Side-chain replacements in a minibinder against adenine phosphoribosyltransferase

An aspartate on a loop, right beside a stretch of hydrophobic side chains, is the most distinctive residue of this site on adenine phosphoribosyltransferase from Enterobacteriaceae. The binder is a 92-residue minibinder. All the structures and binding effects here are predicted by computer, and none is measured at the bench.

Target sequence, possibly a single domain: MPSNRADKVLVVDDLLATGGTIEATVKLIRRLGGEVADAAFIINLFDLGGEQRLEKQGITSYSLVPFPGH

Starting binder: RRRARAAEVIARIFKEVRRRAEEIERQGLSPRERIQRILRVWRRLLRENMSGAPFIPPDADDDSVEALQRELRGRRYVVVIGSEDTLRALAQ

Co-folded model of the target and the binder:
């Protein structure tokens, strides 16, 4: 019985900037058979493009506190 | 079992970080100082409540586990499986 069929993996990290490192983590999770559709962050540097980058990979991002990246 | 417990711990930590972030926002600090303070709270609570390796799927092979641990080392990623309740709590 596939243990991941009904479950989704949430990736949680402290900061979202450009999104490059979270993409690598998502790829590894998907290789392990996990379904990743969401990621959560404490800080979002919202003008560095990370949200858009994750969206292109099919990942909805959620963050607690937005800050400018400059 | 470990997966469900981790999701509950993460949800509790997020709720407390949100509460502390609201207090920090009222202190008139610079944006950089607020970020540092908020992340310090998060890192402390994570360390206090999530000791040990990141949560790993039970059917992972040894090479994939090692690769994931390497990617997460020093990046403070937390992997939560069976996370629908956690996502719901975070959206509140």
């Amino acid at each position: 019985m596939p243990s991941n069929r009904a479950d989704k993996v949430l990736v949680v990290d402290d900061l979202l900037a450009t999104g490059g490192t979270i993409e690598a983590t998502v790829k590894l999770i998907r290789r392990l058979g996990g379904e990743v559709a969401d990621a959560a962050f404490i800080i979002n540097l919202f003008d560095l493009g990370g949200e858009q980058r994750l969206e292109k990979q099919g990942i909805t991002s959620y963050s607690l506190v937005p800050f400018p990246g400059h | 079992r470990r997966r469900a417990r981790a999701a509950e711990v993460i949800a509790r930590i997020f709720k407390e970080v949100r509460r502390r972030a609201e207090e920090i926002e009222r202190q008139g600090l610079s944006p950089r100082e607020r970020i540092q303070r908020i992340l310090r709270v998060w890192r402390r609570l994570l360390r206090e409540n999530m000791s040990g390796a990141p949560f790993i799927p039970p059917d992972a092979d040894d090479d994939s586990v090692e690769a994931l641990q390497r990617e997460l080392r020093g990046r403070r990623y937390v992997v939560v499986i069976g996370s629908e309740d956690t996502l719901r709590a975070l959206a509140q």

That aspartate is target D14. In the starting model, binder helices 1 and 2 cover it and the hydrophobic surface around target I42, I43, L64 and F67. Binder helix 3 lies against target L28 and L32, and a short binder strand pairs with the target strand running from K8 to V12. Each trial is made on the best design so far, called the reference, and compared with it.

1. I38L changes a residue of binder helix 2 that rests against target I43 and V65. Predicted affinity for the variant goes down, so I38 stays. The complex cannot be modelled reliably, leaving no new contacts to inspect. Leucine is the same size as isoleucine but branches farther from the backbone, so shape may matter here as well as hydrophobicity.

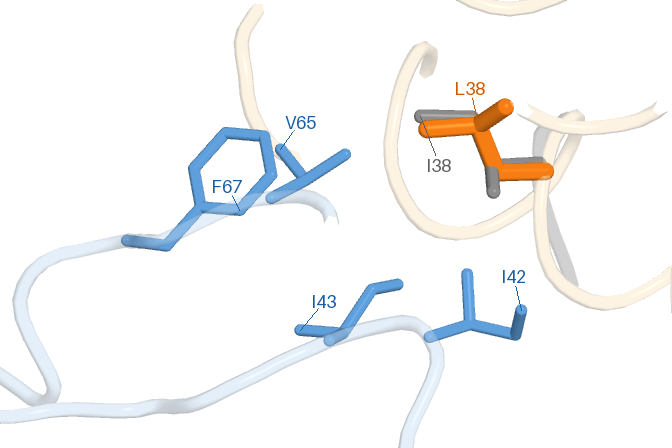
Binder I38L with target I42, I43, V65 and F67; in the close-ups the old side chain is gray, the new one orange and target residues blue. Throughout, dashed lines are the polar contacts of just the one model drawn; the description keeps to bonds found in a majority of the models.

2. G82P replaces a loop glycine just past the binder strand, whose backbone hydrogen-bonds to that of target K8. This variant is predicted to bind more tightly and becomes the reference. The contacts do not explain why: P82 has no consistent partner in this model, and binder L87 loses target L10. Proline restricts the backbone, so a stiffer loop may pay less to adopt its bound shape.

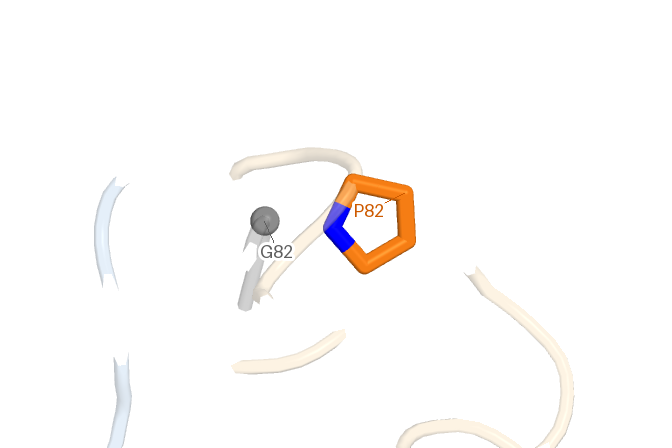
Binder G82P, with the old binder laid onto the new pose and no target residue near enough to draw.

3. R18D and E71L come together. Binder R18, in helix 1, grazes target L64, and binder E71, in helix 3, grazes target L28. Introduce both and what you get is a large decline in predicted binding, so neither is kept. Both new side chains engage those same partners more fully, and binder R76 gains target T21, while binder L90 loses target L10. Putting a carboxylate against a leucine may be costly, but the two effects cannot be separated.

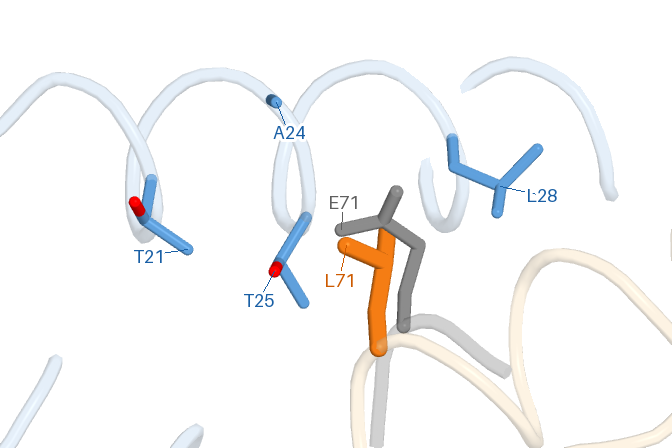
Binder E71L with target T21, A24, T25 and L28.

4. I81L alters a binder loop residue in light contact with target K8 and V9. Under this replacement, computed affinity moves downward, and I81 stays. L81 makes a backbone hydrogen bond with target K8 and leans on target L10, but binder I38 loses target F67. The local gain may come at the expense of fit elsewhere.

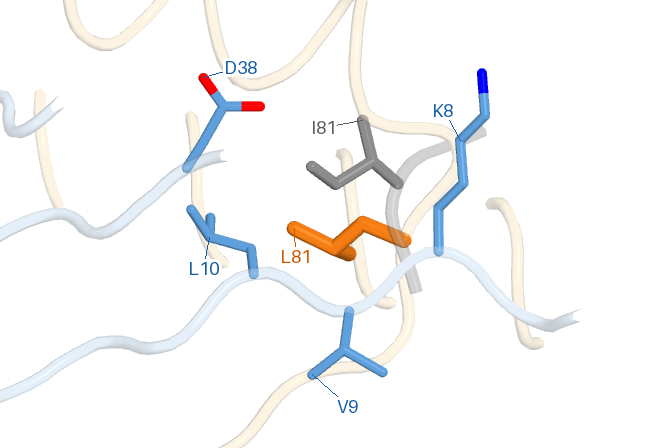
Binder I81L with target K8, V9, L10 and D38.

5. R43E reverses the charge of a residue in binder helix 2 that forms a salt bridge with target D14. The predicted verdict is an impaired binder, and R43 stays. E43 holds no lasting contact, and a new salt bridge from binder R3 to target D7 does not make up the difference. The likely cause is that an attraction to D14 has become a repulsion.

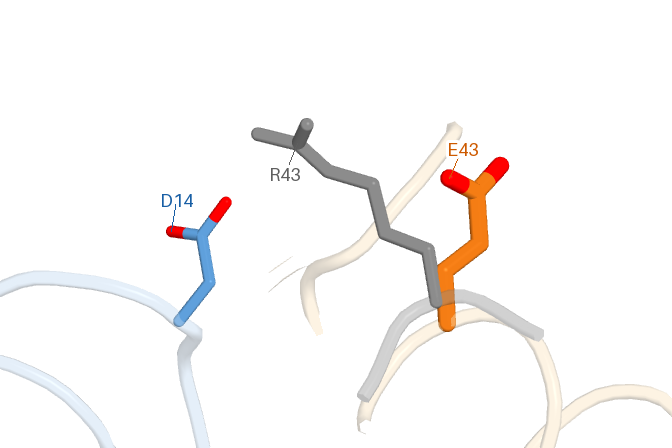
Binder R43E with target D14.

6. I81A shortens the binder loop residue that brushes target K8 and V9. Predicted affinity stays about the same, and the reference is unchanged. A81 hydrogen-bonds through its backbone to target K8, and binder F55 picks up target G34. Since leucine makes that bond too and fares worse, the position seems to need little bulk while being sensitive to where bulk goes.

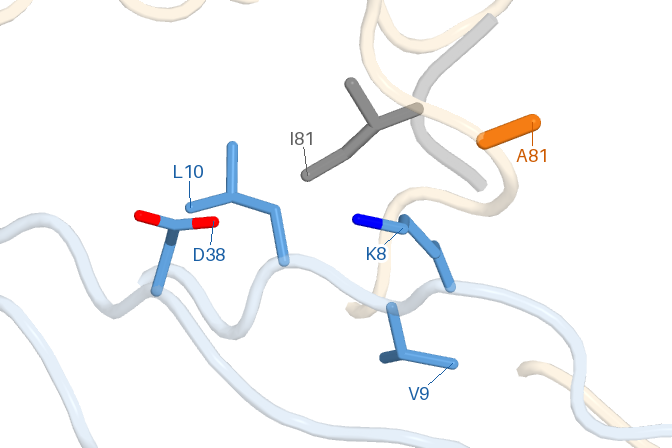
Binder I81A with target K8, V9, L10 and D38.

7. W42Y and V78A are paired. Binder W42, in helix 2, covers target V12, D14 and I42, while V78, in the binder strand, only skims target L10 and V11. The pair is predicted to bind more tightly, and both replacements carry forward. Y42 keeps target D14 and I42, and A78 shows a backbone hydrogen bond with target V12. Smaller side chains may let the strands settle together, though neither replacement can be credited alone.

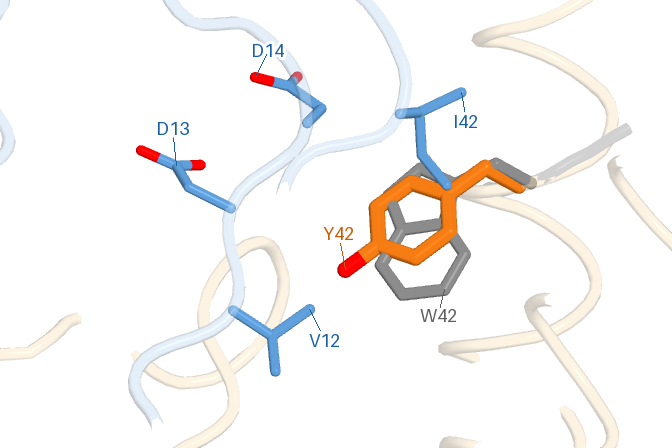
Binder W42Y with target V12, D13, D14 and I42.

8. Y77F removes the hydroxyl from a binder loop tyrosine that lies against target T25 and hydrogen-bonds to it. Introduce it and you get no real shift in modelled binding, so the reference stands. F77 sits against target D13 instead. Either the hydrogen bond is worth little or the new contact offsets its loss.

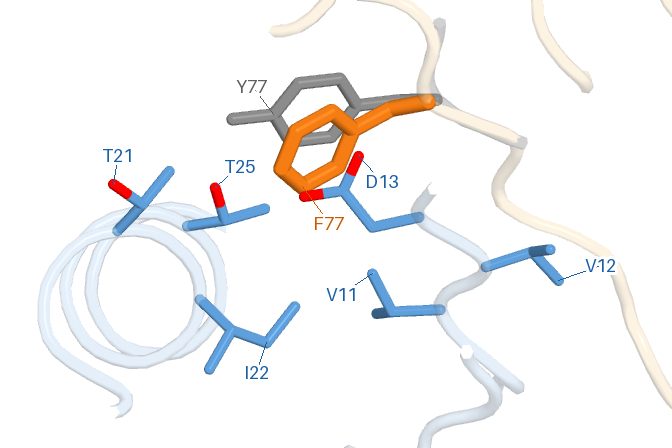
Binder Y77F with target V11, V12, D13, T21, I22 and T25.

9. V80A trims a binder strand residue that meets target L10 through both a backbone hydrogen bond and side-chain packing. Under V80A, expected affinity moves downward, and valine is retained. A80 keeps the hydrogen bond but loses the packing, which suggests that hydrophobic contact across the strands adds something beyond backbone pairing.

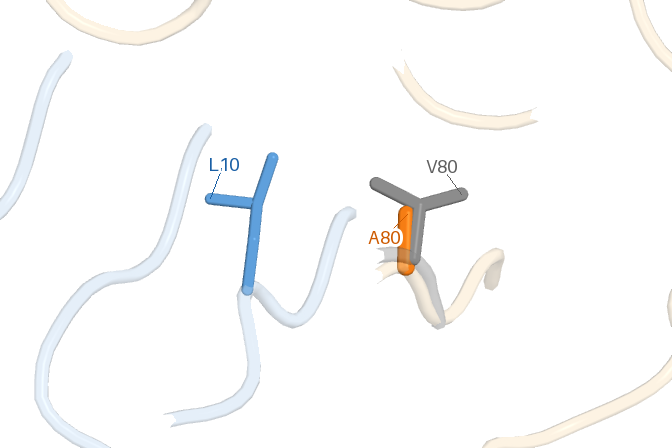
Binder V80A with target L10.

10. I35D and L39I both fall in binder helix 2, where I35 contacts target I43 and F67, and L39 contacts target D14, I42 and I43. The computed verdict is a severely impaired binder, and both are dropped. No dependable bound arrangement emerges. Burying an aspartate against hydrophobic residues is the obvious suspect, although the altered branching at binder position 39 could contribute.

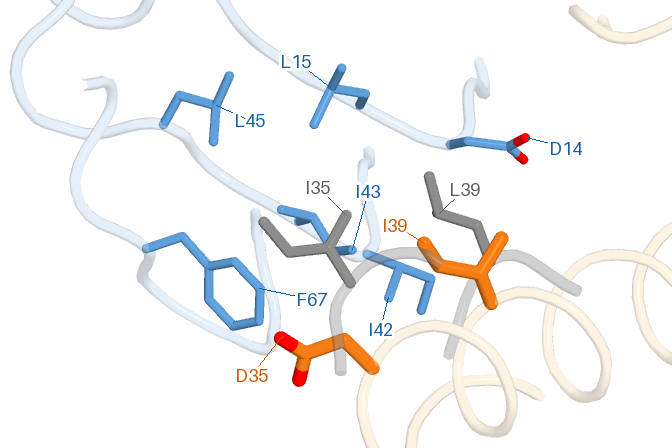
Binder L39I and I35D with target D14, L15, I42, I43, L45 and F67.

11. P31Q and Y42V also sit in binder helix 2, with P31 against target F67 and Y42 against target D14 and I42. Predicted affinity for this variant goes down sharply, and the reference holds. Its placement on the target is too uncertain to give contacts. Valine lacks the reach of an aromatic ring and glutamine is more polar than proline, so either could spoil the fit.

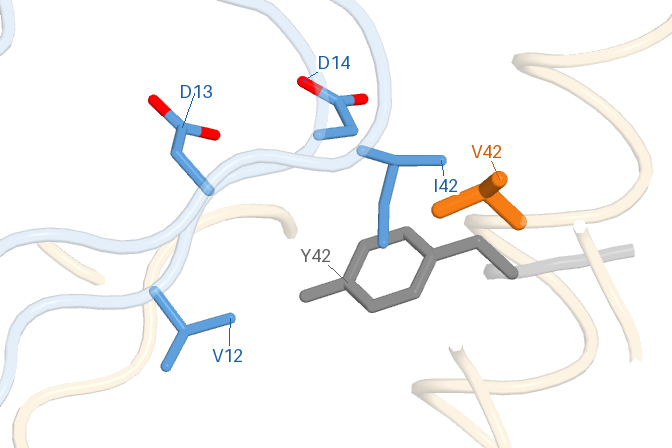
Binder Y42V with target V12, D13, D14 and I42.

12. Y42W and P82G restore two starting residues. In the reference, binder Y42 touches target D14 and I42, and binder P82 now rests on target V9 and L10. The variant is predicted to bind far more loosely and is set aside. W42 regains target V12, while G82 makes only glancing contact with target K8. The result fits the benefit of proline in trial 2, but does not isolate tyrosine against tryptophan.

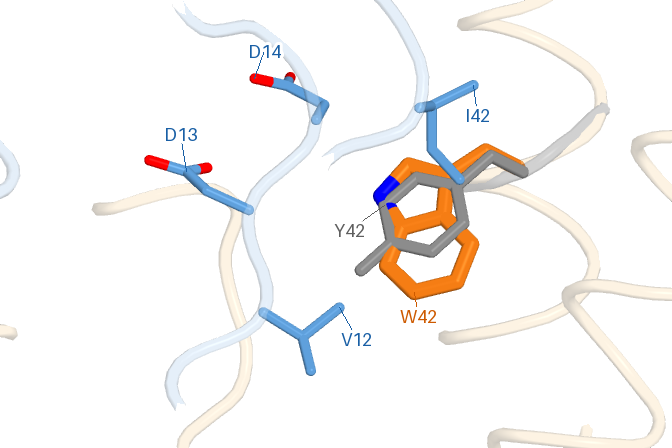
Binder Y42W with target V12, D13, D14 and I42.

13. I35L and Y77E affect separate parts of the interface: binder I35 sits against target I43 and F67, and binder Y77 contacts and hydrogen-bonds to target T25. Introduce them and you get a steep decline in predicted binding, so neither is kept. L35 retains both partners, but E77 finds no stable one. The binder shifts: its V80 gains target V9 and I29, while its L87 and A91 lose target Y62 and its L90 loses target L10. A new negative charge near target D13 may be responsible, though the leucine cannot be cleared.

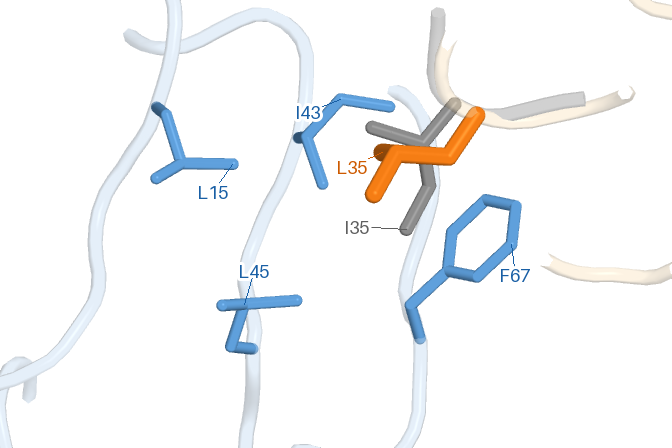
Binder I35L with target L15, I43, L45 and F67.

14. V17L enlarges a residue of binder helix 1 that nestles against target I42 and L64. Under V17L, modelled affinity moves far downward, and V17 stays. The prediction gives no trustworthy complex. Such a loss from one extra carbon suggests a snug space with little room for a longer side chain.

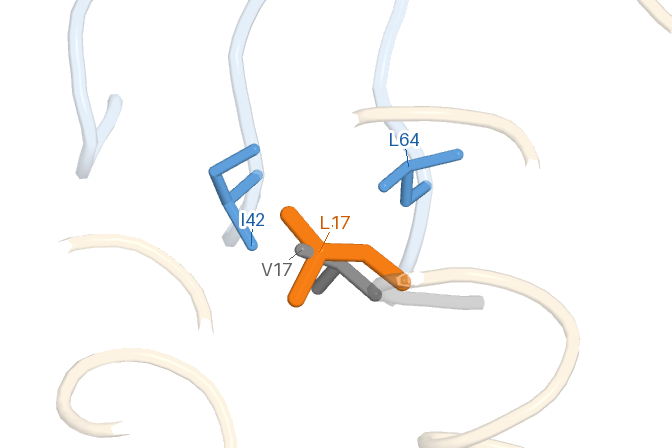
Binder V17L with target I42 and L64.

15. Y77V puts a small, branched side chain in place of the binder loop tyrosine that touches and hydrogen-bonds to target T25. The predicted verdict is an improved binder, which becomes the reference. V77 lies against target D13. Phenylalanine does so too without a gain, so that contact alone is no explanation. A compact, uncharged residue may simply suit the entry to the binder strand, and valine favors an extended backbone.

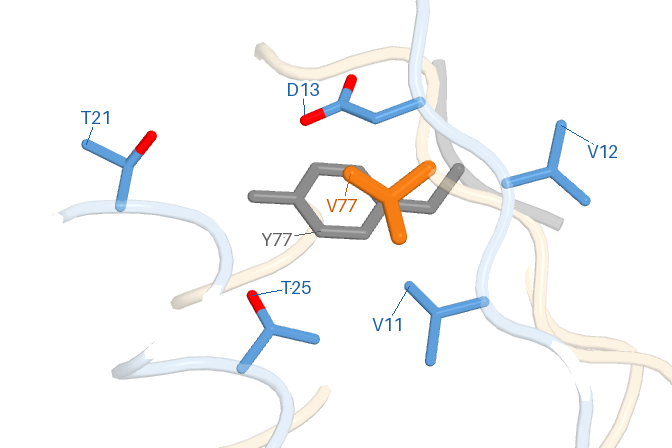
Binder Y77V with target V11, V12, D13, T21 and T25.

16. L72M changes a residue of binder helix 3 that only just reaches target T25. Predicted affinity stays essentially the same, and L72 remains. M72 has no persistent target contact, while binder A78 adds packing against target V12. Position 72 is probably peripheral enough to accept either hydrophobic side chain.

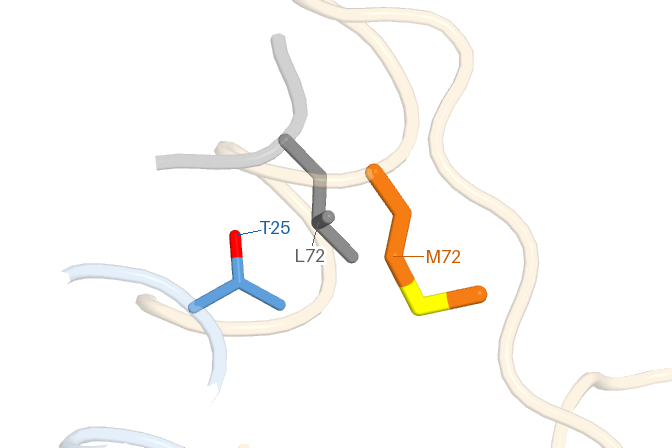
Binder L72M with target T25.

17. E71Y and R76G are made together. Binder E71, in helix 3, now hydrogen-bonds to target T25 and lies against target T25 and L28, while binder loop residue R76 brushes target V12, D13 and D14. The variant is predicted to bind more tightly and becomes the reference. Y71 keeps the glutamate's contacts, G76 stays marginally in touch with target V12 and D13, and binder P58 gains target G33. Tyrosine may offer the target leucine more nonpolar surface, and glycine may ease the turn into the strand, but their shares are unknown.

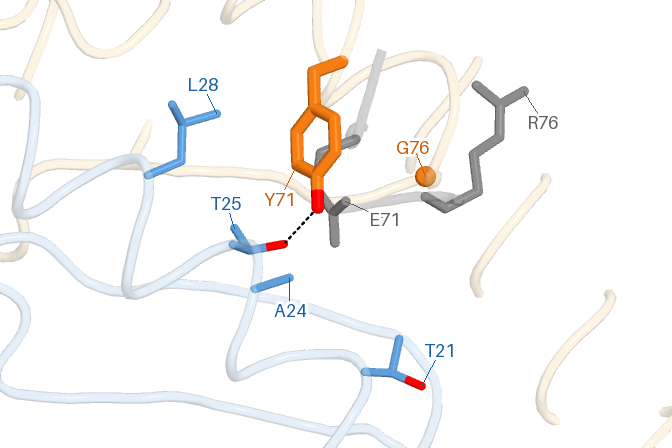
Binder E71Y and R76G with target T21, A24, T25 and L28.

18. F14V and Y42D replace two binder aromatics. F14, in helix 1, spans target V12, A40, F41, I42 and L64, and Y42, in helix 2, meets target D14 and I42. The computed verdict is a greatly impaired binder, and the reference is unchanged. No reliable binding mode is found. Valine probably leaves a hydrophobic gap, and aspartate would bring like charge close to target D14, so either could account for the loss.

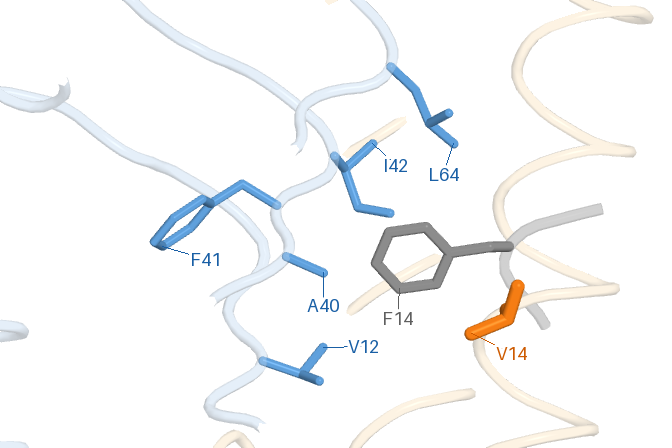
Binder F14V with target V12, A40, F41, I42 and L64.

The best design overall is the one from trial 17, carrying W42Y, E71Y, R76G, Y77V, V78A and G82P. It is predicted to bind far better than the starting binder, and its interface is modelled with confidence.

Final binder: RRRARAAEVIARIFKEVRRRAEEIERQGLSPRERIQRILRVYRRLLRENMSGAPFIPPDADDDSVEALQRYLRGRGVAVVIPSEDTLRALAQ

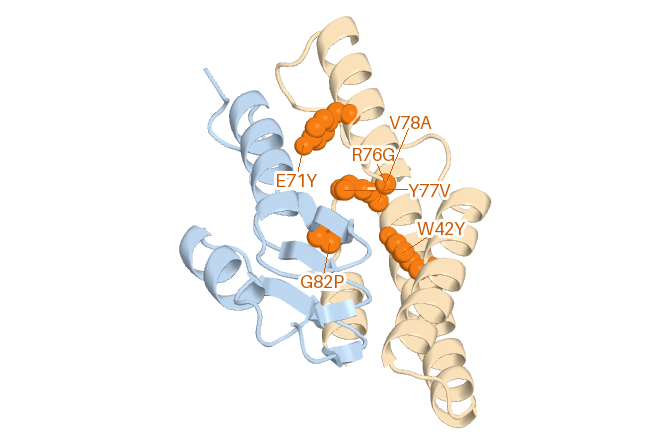
The whole final complex, with the target pale blue, the binder pale orange and side chains that differ from the start as orange spheres.

For this target, the predictions favor closely fitted hydrophobic side chains on binder helices 1 and 2. Binder F14 and V17 cover target I42 and L64, while binder P31, I35, I38 and L39 line the surface around target I43 and F67. The direct evidence is for V17 and I38, where even leucine lowers predicted affinity; the others change only in pairs. At target D14, the favored arrangement is a positive charge at binder position 43 with an aromatic ring at 42.

Along the binder strand, the models favor backbone pairing at positions 78 and 80, with a side chain at 80 large enough to reach target L10, flanked by valine at 77 and proline at 82. Against the target helix, they favor binder Y71 on target T25 and L28, at least in combination with binder G76.

The things to avoid are an acid facing target D14, alanine at binder position 80, and leucine at binder positions 17, 38 or 81. Acids at binder positions 18, 35, 42 and 77 also deserve caution: each appears in a variant with far weaker predicted binding, though always alongside a second replacement.